Reshaping a nanobody against the Lamin-C tail domain

An exposed isoleucine stands out on the strands of our target, the LTD domain of Drosophila melanogaster Lamin-C: a greasy spot among acidic and basic side chains. The binder, a 126-residue nanobody, reaches this surface with all three CDR loops.

Target sequence: SEYSVNAAAKGDLEIIEADVEGRFIKLHNKGTEEINLTGWQLTRIAGDEELAFKFSRGSKVLGGASVTIWSVDAGTAHDPPNNLVMKKKWPVANSMRSVLANADKEDVASYDRVR

Starting nanobody: EVQLVESGGGVVQPGGSLRLSCAASGFTSNRGRMYWYRQAAGIERELIASIFRMNFTEYVDSVKGRFTISRDNSENTMYLQMNSLRAEDTGLYYCARDRYDWDRVETLRRRGPDYWGQGTLVTVSS

This is the structural model for those sequences.
């Protein structure tokens, strides 16, 4: 295969999908308890560009639920808590890495599409 | 004061191994991208490997499979394990690091290293 996908998580919140065309990144809470996302950051690294999305106060994901962070031009309505639309577009490249950091600045999940 | 200090260089026979270390101090975050560069006589300094965050590594083709970059999360130290060394690997090896800033984050275009160590010499000869 020309590409591999590697994903990892330390806790219950996982990056389960990162759209290759940069339309969204999707997180899933596989646990039973709500996770407070205030101050967390989701970062995409693509080529020589990096984009970080900061979760605003009040951001959350219920147990068993997903939250999708959409690019500005994806055509999706901003509908918290599950559908968040940012003001920029996720960068794209042949190798792309997405990483989620908690409010303590610790990386806790990743999703890599790497040649 | 920020500081990068390389160690582990030396003289080794072809086919041998060395492990380089780079100790970083004075940085407010351990999340910056770190790099190894090398410079042979008469040649521009070249990037050979980099590492970012949880183990996102990149290598130039000439070292893939022979060199491994790694990072110690707790001690702010980066390593370069060099195996199967060749005469053309001889040179001055530099540790380098970018100016990563968690708080200024919406979009960053990479500009390469902002901080450099003094270098450690690796000589591969019989």
């Amino acid at each position: 295969s020309e590409y591999s996908v590697n994903a990892a998580a330390k806790g219950d919140l996982e990056i389960i999908e990162a759209d290759v065309e940069g339309r969204f990144i999707k997180l899933h809470n596989k646990g039973t308890e709500e996770i407070n996302l205030t101050g967390w950051q989701l970062t995409r690294i693509a080529g020589d560009e990096e984009l970080a999305f900061k979760f605003s106060r009040g951001s959350k994901v219920l147990g068993g639920a997903s939250v999708t962070i959409w690019s500005v031009d994806a055509g999706t309505a901003h509908d918290p808590p599950n559908n968040l639309v940012m003001k920029k577009k996720w960068p794209v490249a042949n190798s792309m890495r997405s990483v989620l950091a908690n409010a303590d600045k610790e990386d806790v999940a990743s999703y890599d599409r790497v040649r | 004061e920020v500081q990068l200090v390389e160690s582990g260089g030396g003289v080794v026979q072809p086919g041998g191994s060395l492990r380089l270390s780079c100790a970083a101090s004075g940085f407010t975050s351990n999340r910056g991208r770190m790099y190894w560069y090398r410079q042979a006589a008469g040649i521009e300094r070249e990037l050979i490997a980099s590492i970012f965050r949880m183990n996102f590594t990149e290598y130039v083709d000439s070292v893939k499979g022979r060199f491994t970059i790694s990072r110690d999360n707790s001690e702010n130290t980066m390593y370069l394990q060099m195996n199967s060394l060749r005469a053309e690997d001889t040179g001055l090896y530099y540790c380098a690091r970018d100016r990563y800033d968690w708080d200024r984050v919406e979009t960053l275009r990479r500009r390469g290293p902002d901080y450099w160590g003094q270098g450690t010499l690796v000589t591969v000869s019989s």

The structures and binding effects here are all model predictions, and experiments might show otherwise. Numbering runs sequentially along each chain and follows no antibody scheme.

At the outset, CDR2 covers the target's Ile45, Arg97 and Val99, while CDR3 stretches from target Gln41 to the acidic Asp48 and Glu49. In CDR1, Arg31 and Arg33 form salt bridges with target Asp107 and Glu50, respectively.

Binding-wise, the M54F mutant is predicted to be improved. The methionine in CDR2 has no stable partner, whereas phenylalanine lies against the target's Ala8, Lys10, Val99 and the stretch from Asp107 to Ser110, adding a backbone hydrogen bond to Asp107. A rigid ring probably covers this patch of mostly small side chains better than a flexible chain does. This becomes the working design.

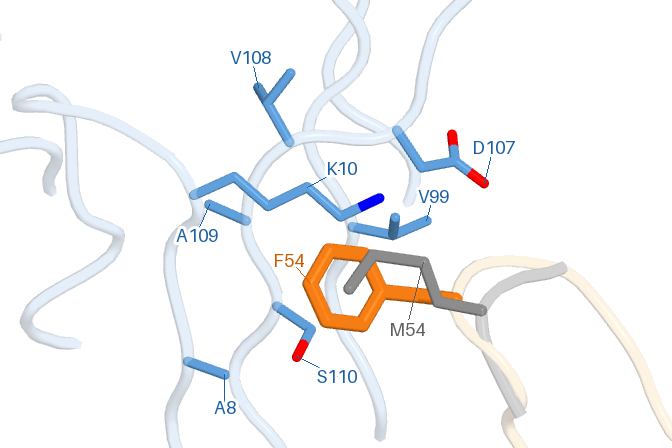
M54F, with the old side chain in gray, the new one in orange, and target residues including Ala8, Lys10, Val99 and Asp107 in blue. Only one of the repeated predictions is pictured each time, with dashes for its possible hydrogen bonds; the text counts only contacts that most of the models share.

Within CDR2, the F52Y swap increases predicted affinity. The ring stays on target Ile45 and trades Glu50 for Arg97, while the binder's Phe56 gains target Ser95 and Met96. Tyrosine may suit a hydrophobic spot with a charged rim, although binder Arg53 loses its hydrogen bond to target Thr43. The swap is carried forward.

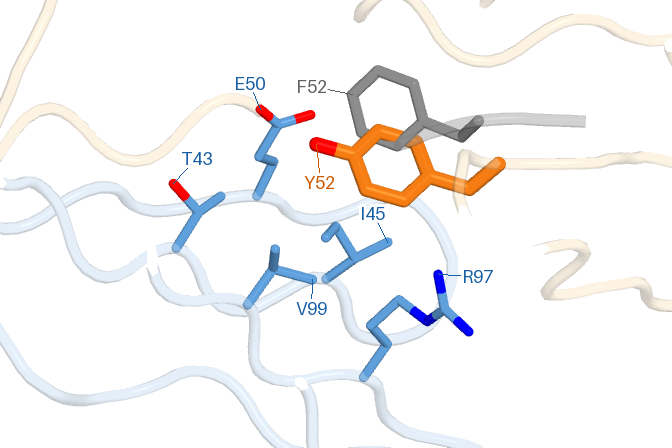
F52Y beside target Ile45, Glu50 and Arg97.

In the R33V mutant, computed recognition of the target is far poorer than in the working design. By now this CDR1 arginine hydrogen-bonds to the backbone of target Gly47, next to the acidic stretch. Valine has neither the reach nor the charge for that job, which may be why no reliable complex emerges. Arg33 stays.

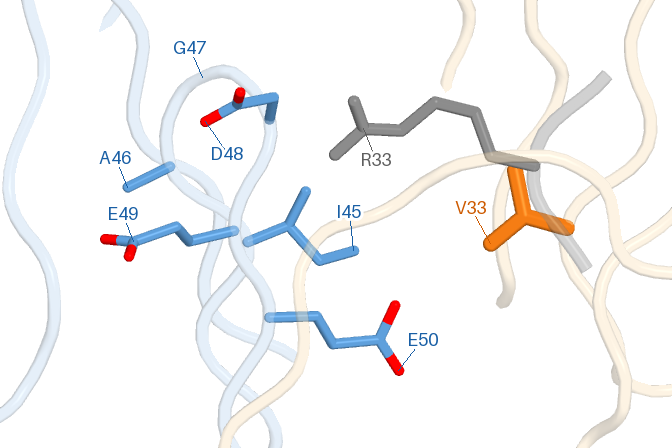
R33V and the target segment from Ile45 to Glu50.

Modelled binding of the T107F and R109K double mutant is severely impaired. In CDR3, Thr107 only grazes target Glu50 and Leu51, and Arg109 pairs its backbone with that of target Glu50. After the swaps, the nanobody cannot be placed with confidence. Either the added bulk or the lost guanidinium group could be responsible, and both swaps are dropped.

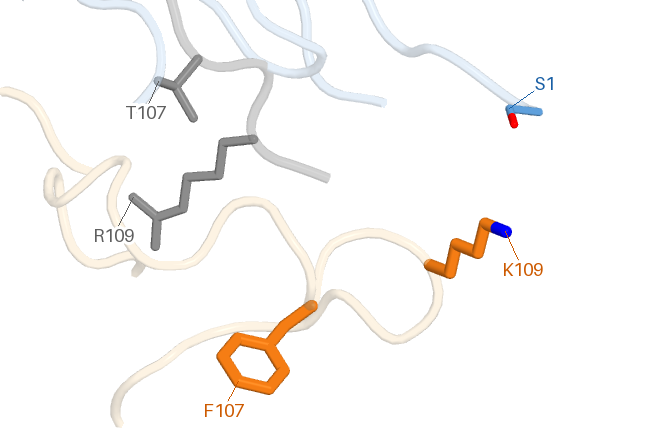
T107F and R109K with target Ser1, the old binder superimposed on the new pose.

Together, R31F and F54M sharply decrease the expected affinity. Binder Arg31 had held target Asp107 by a salt bridge and the Lys105 backbone by a hydrogen bond, which a phenyl ring cannot do. Binder Phe54, despite its earlier packing, shows no persistent contact at this stage. The mutant has no convincing pose and the blame cannot be divided, so neither swap is kept.

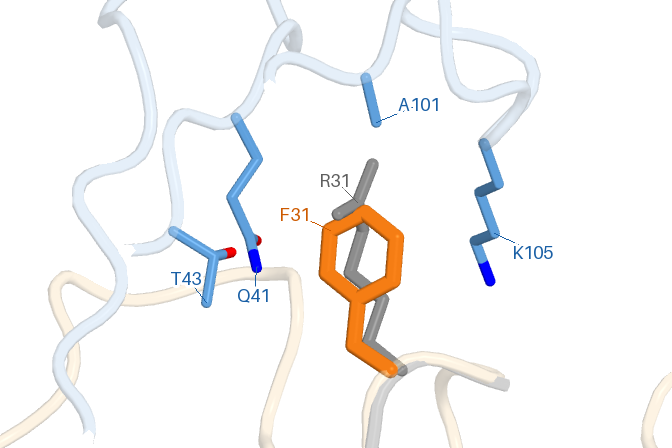
R31F near target Gln41, Ala101 and Lys105, with the old binder overlaid on the new pose.

With W102Y in CDR3, predicted recognition falls far below that of the working design. Tyrosine touches the same target residues as tryptophan, Gln41, Ala101 and Lys105, but the backbone hydrogen bond to Gln41 disappears. The nanobody shifts, and its Phe56 leaves target Ser95 and Met96. The smaller ring may seat the loop differently, with effects across the interface. Trp102 remains.

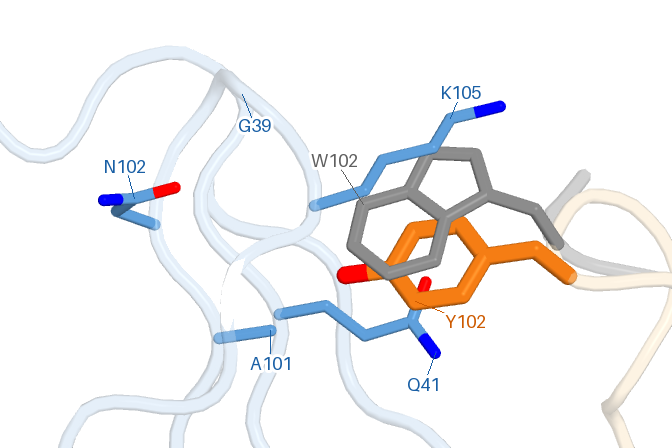
W102Y among target Gln41, Ala101 and Lys105.

Binding-wise, the R33Q mutant is predicted to be badly impaired. The arginine that bonds to the target's Gly47 backbone is gone again, and no trustworthy pose results. Since polar glutamine fails as valine did, the position probably needs arginine's length or charge. The swap is discarded.

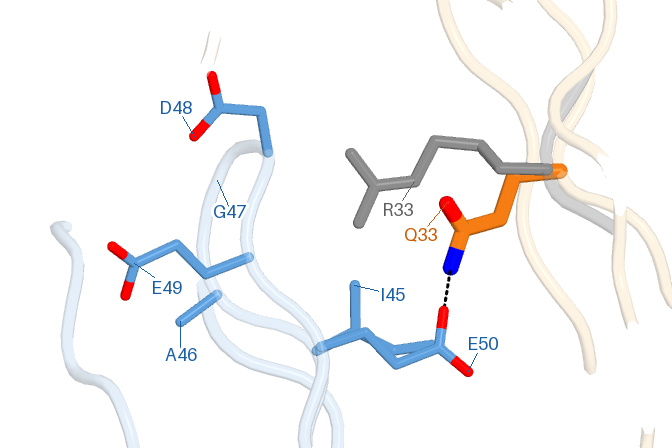
R33Q alongside target Gly47, Asp48, Glu49 and Glu50.

Within CDR3, the L108W swap leaves computed affinity about the same. Leucine rests on target Glu49 and Pro91; tryptophan moves to Glu50 and Ala52 and pairs backbone to backbone with Glu50. In the shifted pose, binder Tyr52 gains a hydrogen bond to target Glu50, but binder Trp102 loses its bond to target Gln41. Gains and losses appear to cancel, and the working design keeps leucine.

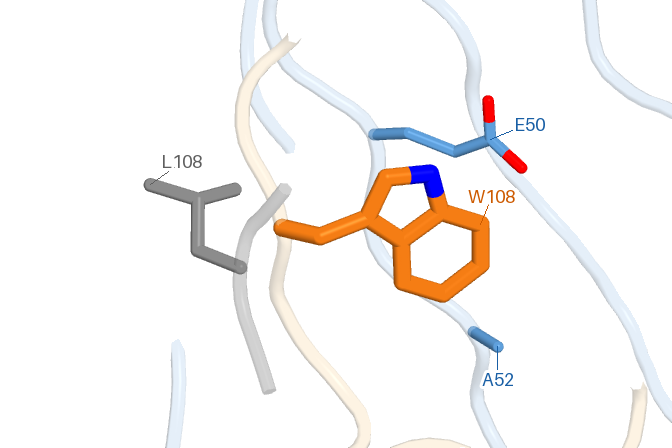
L108W with target Glu50 and Ala52, the old binder superimposed on the new pose.

In the R31F and F56Y mutant, modelled recognition is poorer than in the working design. Phe31 lies against target Ala101, Lys105 and Asp107 without arginine's hydrogen bond or salt bridge. In CDR2, Tyr56 keeps target Arg97, loses Met96 and hydrogen-bonds to Ser95. The lost polar contacts are a plausible cost, but this pair cannot establish that. It is set aside.

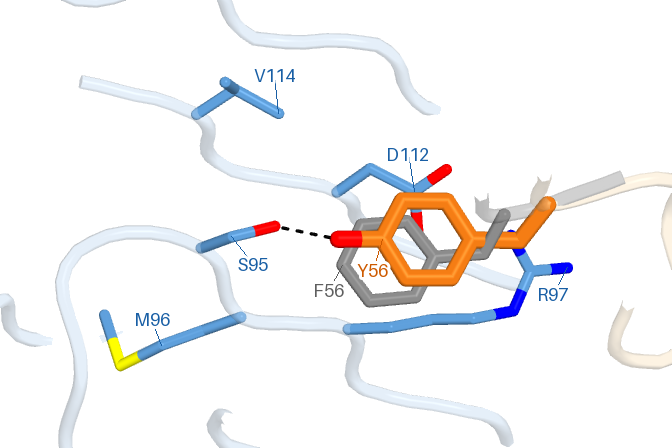
F56Y near target Ser95, Met96 and Arg97.

Predicted binding of the R104Y mutant is greatly impaired. This CDR3 arginine merely brushes target Ala52, yet with tyrosine there is no dependable pose. The contacts do not explain the result, and Arg104 is retained.

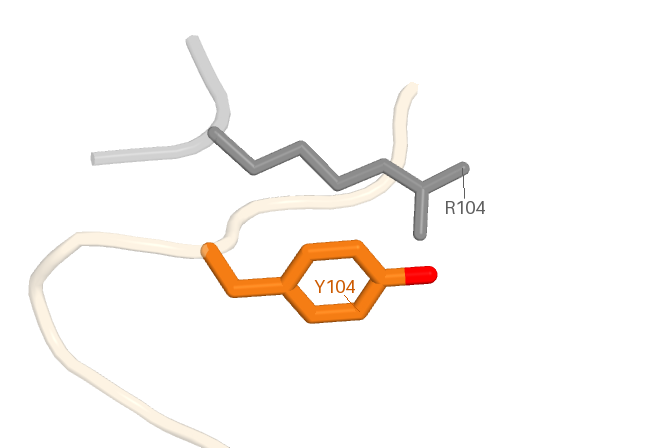
R104Y, with no target residue near enough to be drawn.

In CDR3, the V105S and L108K swaps decrease the expected affinity. Valine's packing against target Ala52 and Lys54 gives way to serine hydrogen bonds with their backbone. Lysine pairs with the target's Glu50 backbone but gives up leucine's hold on Glu49 and Pro91, and the pose moves. The new polar bonds may not repay the lost nonpolar contact. Neither swap goes forward.

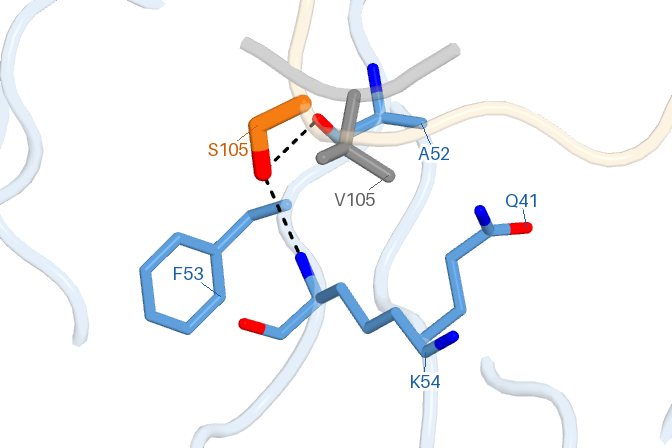
V105S beside target Gln41, Ala52, Phe53 and Lys54.

In the F56Y and L108W mutant, predicted recognition is greatly improved over the working design. Tyr56 leaves target Ser95 and Met96 to lie against Arg97 and Asp112, while Trp108 exchanges target Glu49 and Pro91 for packing and backbone pairing with Glu50. As the nanobody resettles, its Tyr52 and Arg53 hydrogen-bond to target Glu50 and Thr43, respectively, though its Glu106 loses backbone pairing with target Ala52. Because L108W alone made little difference, Tyr56 seems to be what makes the shift pay. Both swaps enter the working design.

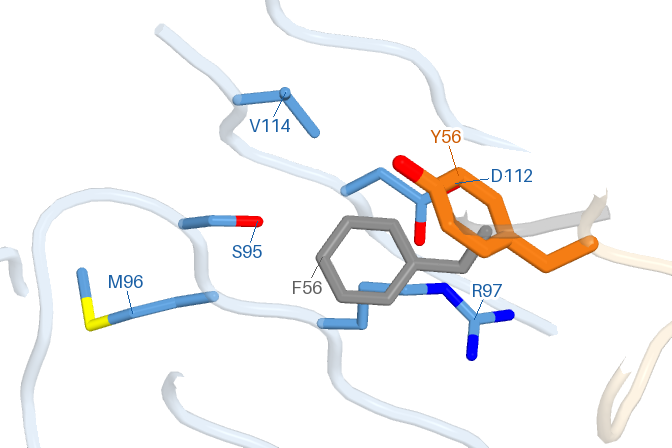
F56Y with target Ser95, Arg97, Asp112 and Val114.

Binding-wise, the W108L reversion is computed to be impaired. Leucine returns to target Glu49 and Pro91, and the pairing with Glu50 goes. In CDR2, Tyr56 bonds to target Ser95 and Phe54 switches its backbone bond from target Asp107 to Arg97. Tryptophan thus matters with Tyr56 present, though it did not with Phe56, suggesting that the loops cooperate in setting the pose. Trp108 stays.

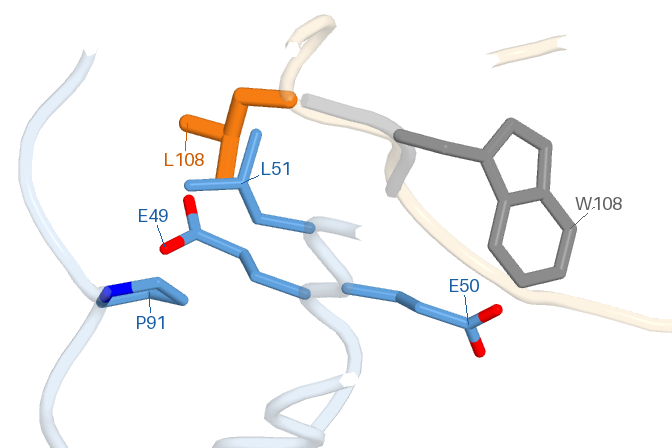
W108L near target Glu49, Glu50, Leu51 and Pro91.

Within CDR3, the W102E swap hardly alters predicted affinity. Glutamate gives up target Gln41 and Ala101, keeps Lys105 and gains a backbone hydrogen bond to Lys54, while binder Arg31 picks up Gln41. An acid near these lysines may compensate for the missing ring. Tyrosine, tried in an earlier background, offered no such charge, so size alone is unlikely to govern this position. The working design retains Trp102.

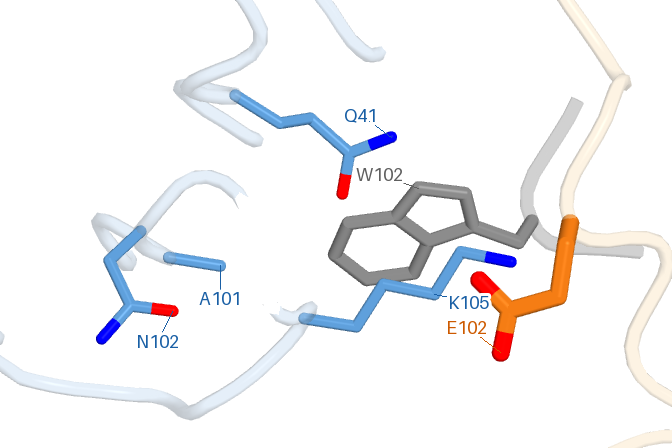
W102E among target Gln41, Ala101, Asn102 and Lys105.

With R104F and W108N, modelled recognition is far poorer than in the working design. Phe104 finds no lasting partner where arginine skimmed target Ala52. Asn108 preserves the backbone pairing with target Glu50 but loses the packing, and binder Phe54 and Trp102 lose their backbone bonds to target Asp107 and Gln41. Both positions have proved sensitive on their own, so either could contribute. The pair is dropped.

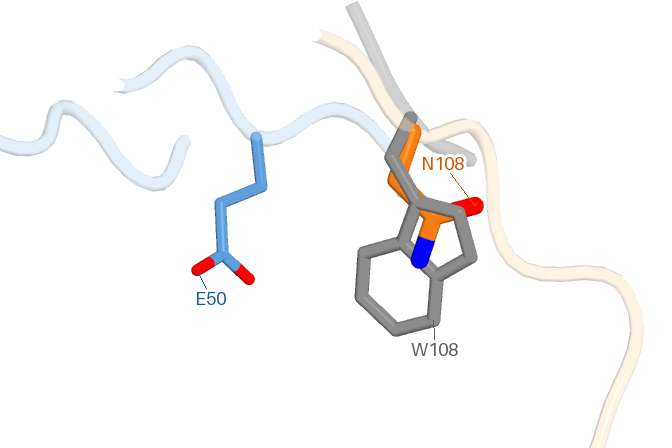
W108N next to target Glu50.

Binding-wise, the R31F mutant is predicted to be strongly impaired. Phenylalanine touches target Ala101 and Lys105 but cannot donate arginine's hydrogen bond to the Lys105 backbone. Binder Tyr52 also turns from target Glu50 to Arg97, and binder Trp102 loses its bond to target Gln41. With the swap now isolated, it seems that nonpolar contact cannot replace a long, charged donor at this largely acidic loop. Arg31 is kept.

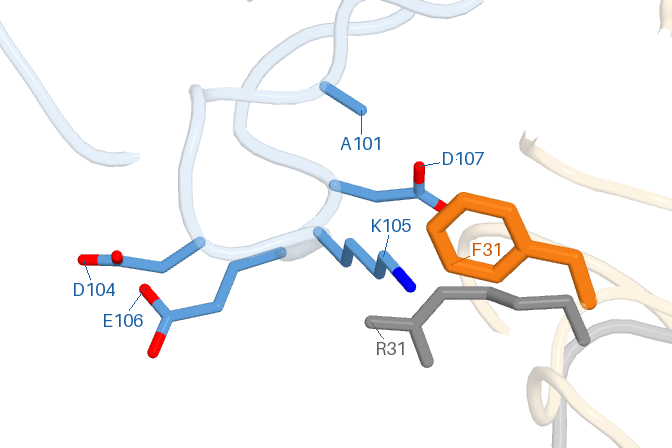
R31F beside target Ala101 and the loop from Asp104 to Asp107.

The best design overall carries F52Y, M54F, F56Y and L108W. It is predicted to bind far better than the starting nanobody, with a confidently modelled interface.

Final nanobody: EVQLVESGGGVVQPGGSLRLSCAASGFTSNRGRMYWYRQAAGIERELIASIYRFNYTEYVDSVKGRFTISRDNSENTMYLQMNSLRAEDTGLYYCARDRYDWDRVETWRRRGPDYWGQGTLVTVSS

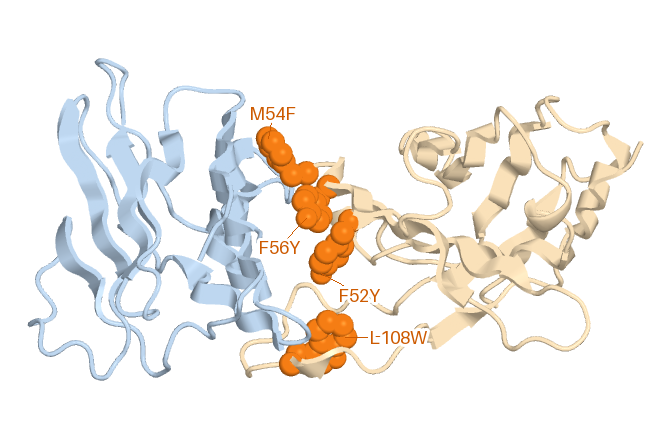
The final complex, with the target in pale blue, the nanobody in pale orange and the side chains that differ from the start as orange spheres.

Against this target, the predictions favor an aromatic CDR2: Phe54 on the patch around target Ala8 and Ala109, Tyr52 between target Ile45 and Glu50, and Tyr56 against target Arg97 and Asp112. Among these rings, binder Arg53 ties down target Thr43 and Asp107. In CDR3 they favor Trp108 on target Glu50, provided Tyr56 accompanies it, followed by Arg109 and Arg110 to meet the charges of target Glu49 and Asp48. The binder's Asp103 and Val105 hold target Lys54, and position 102 accepts tryptophan or glutamate.

The predictions argue against replacing the binder's arginines at 31, 33 and 104, even where they make little visible contact, and against tyrosine at 102. They also disfavor V105S with L108K and T107F with R109K, each tested only as a pair. The preferred binder lays rings on the target's strands and keeps long, basic side chains beside its acidic loops.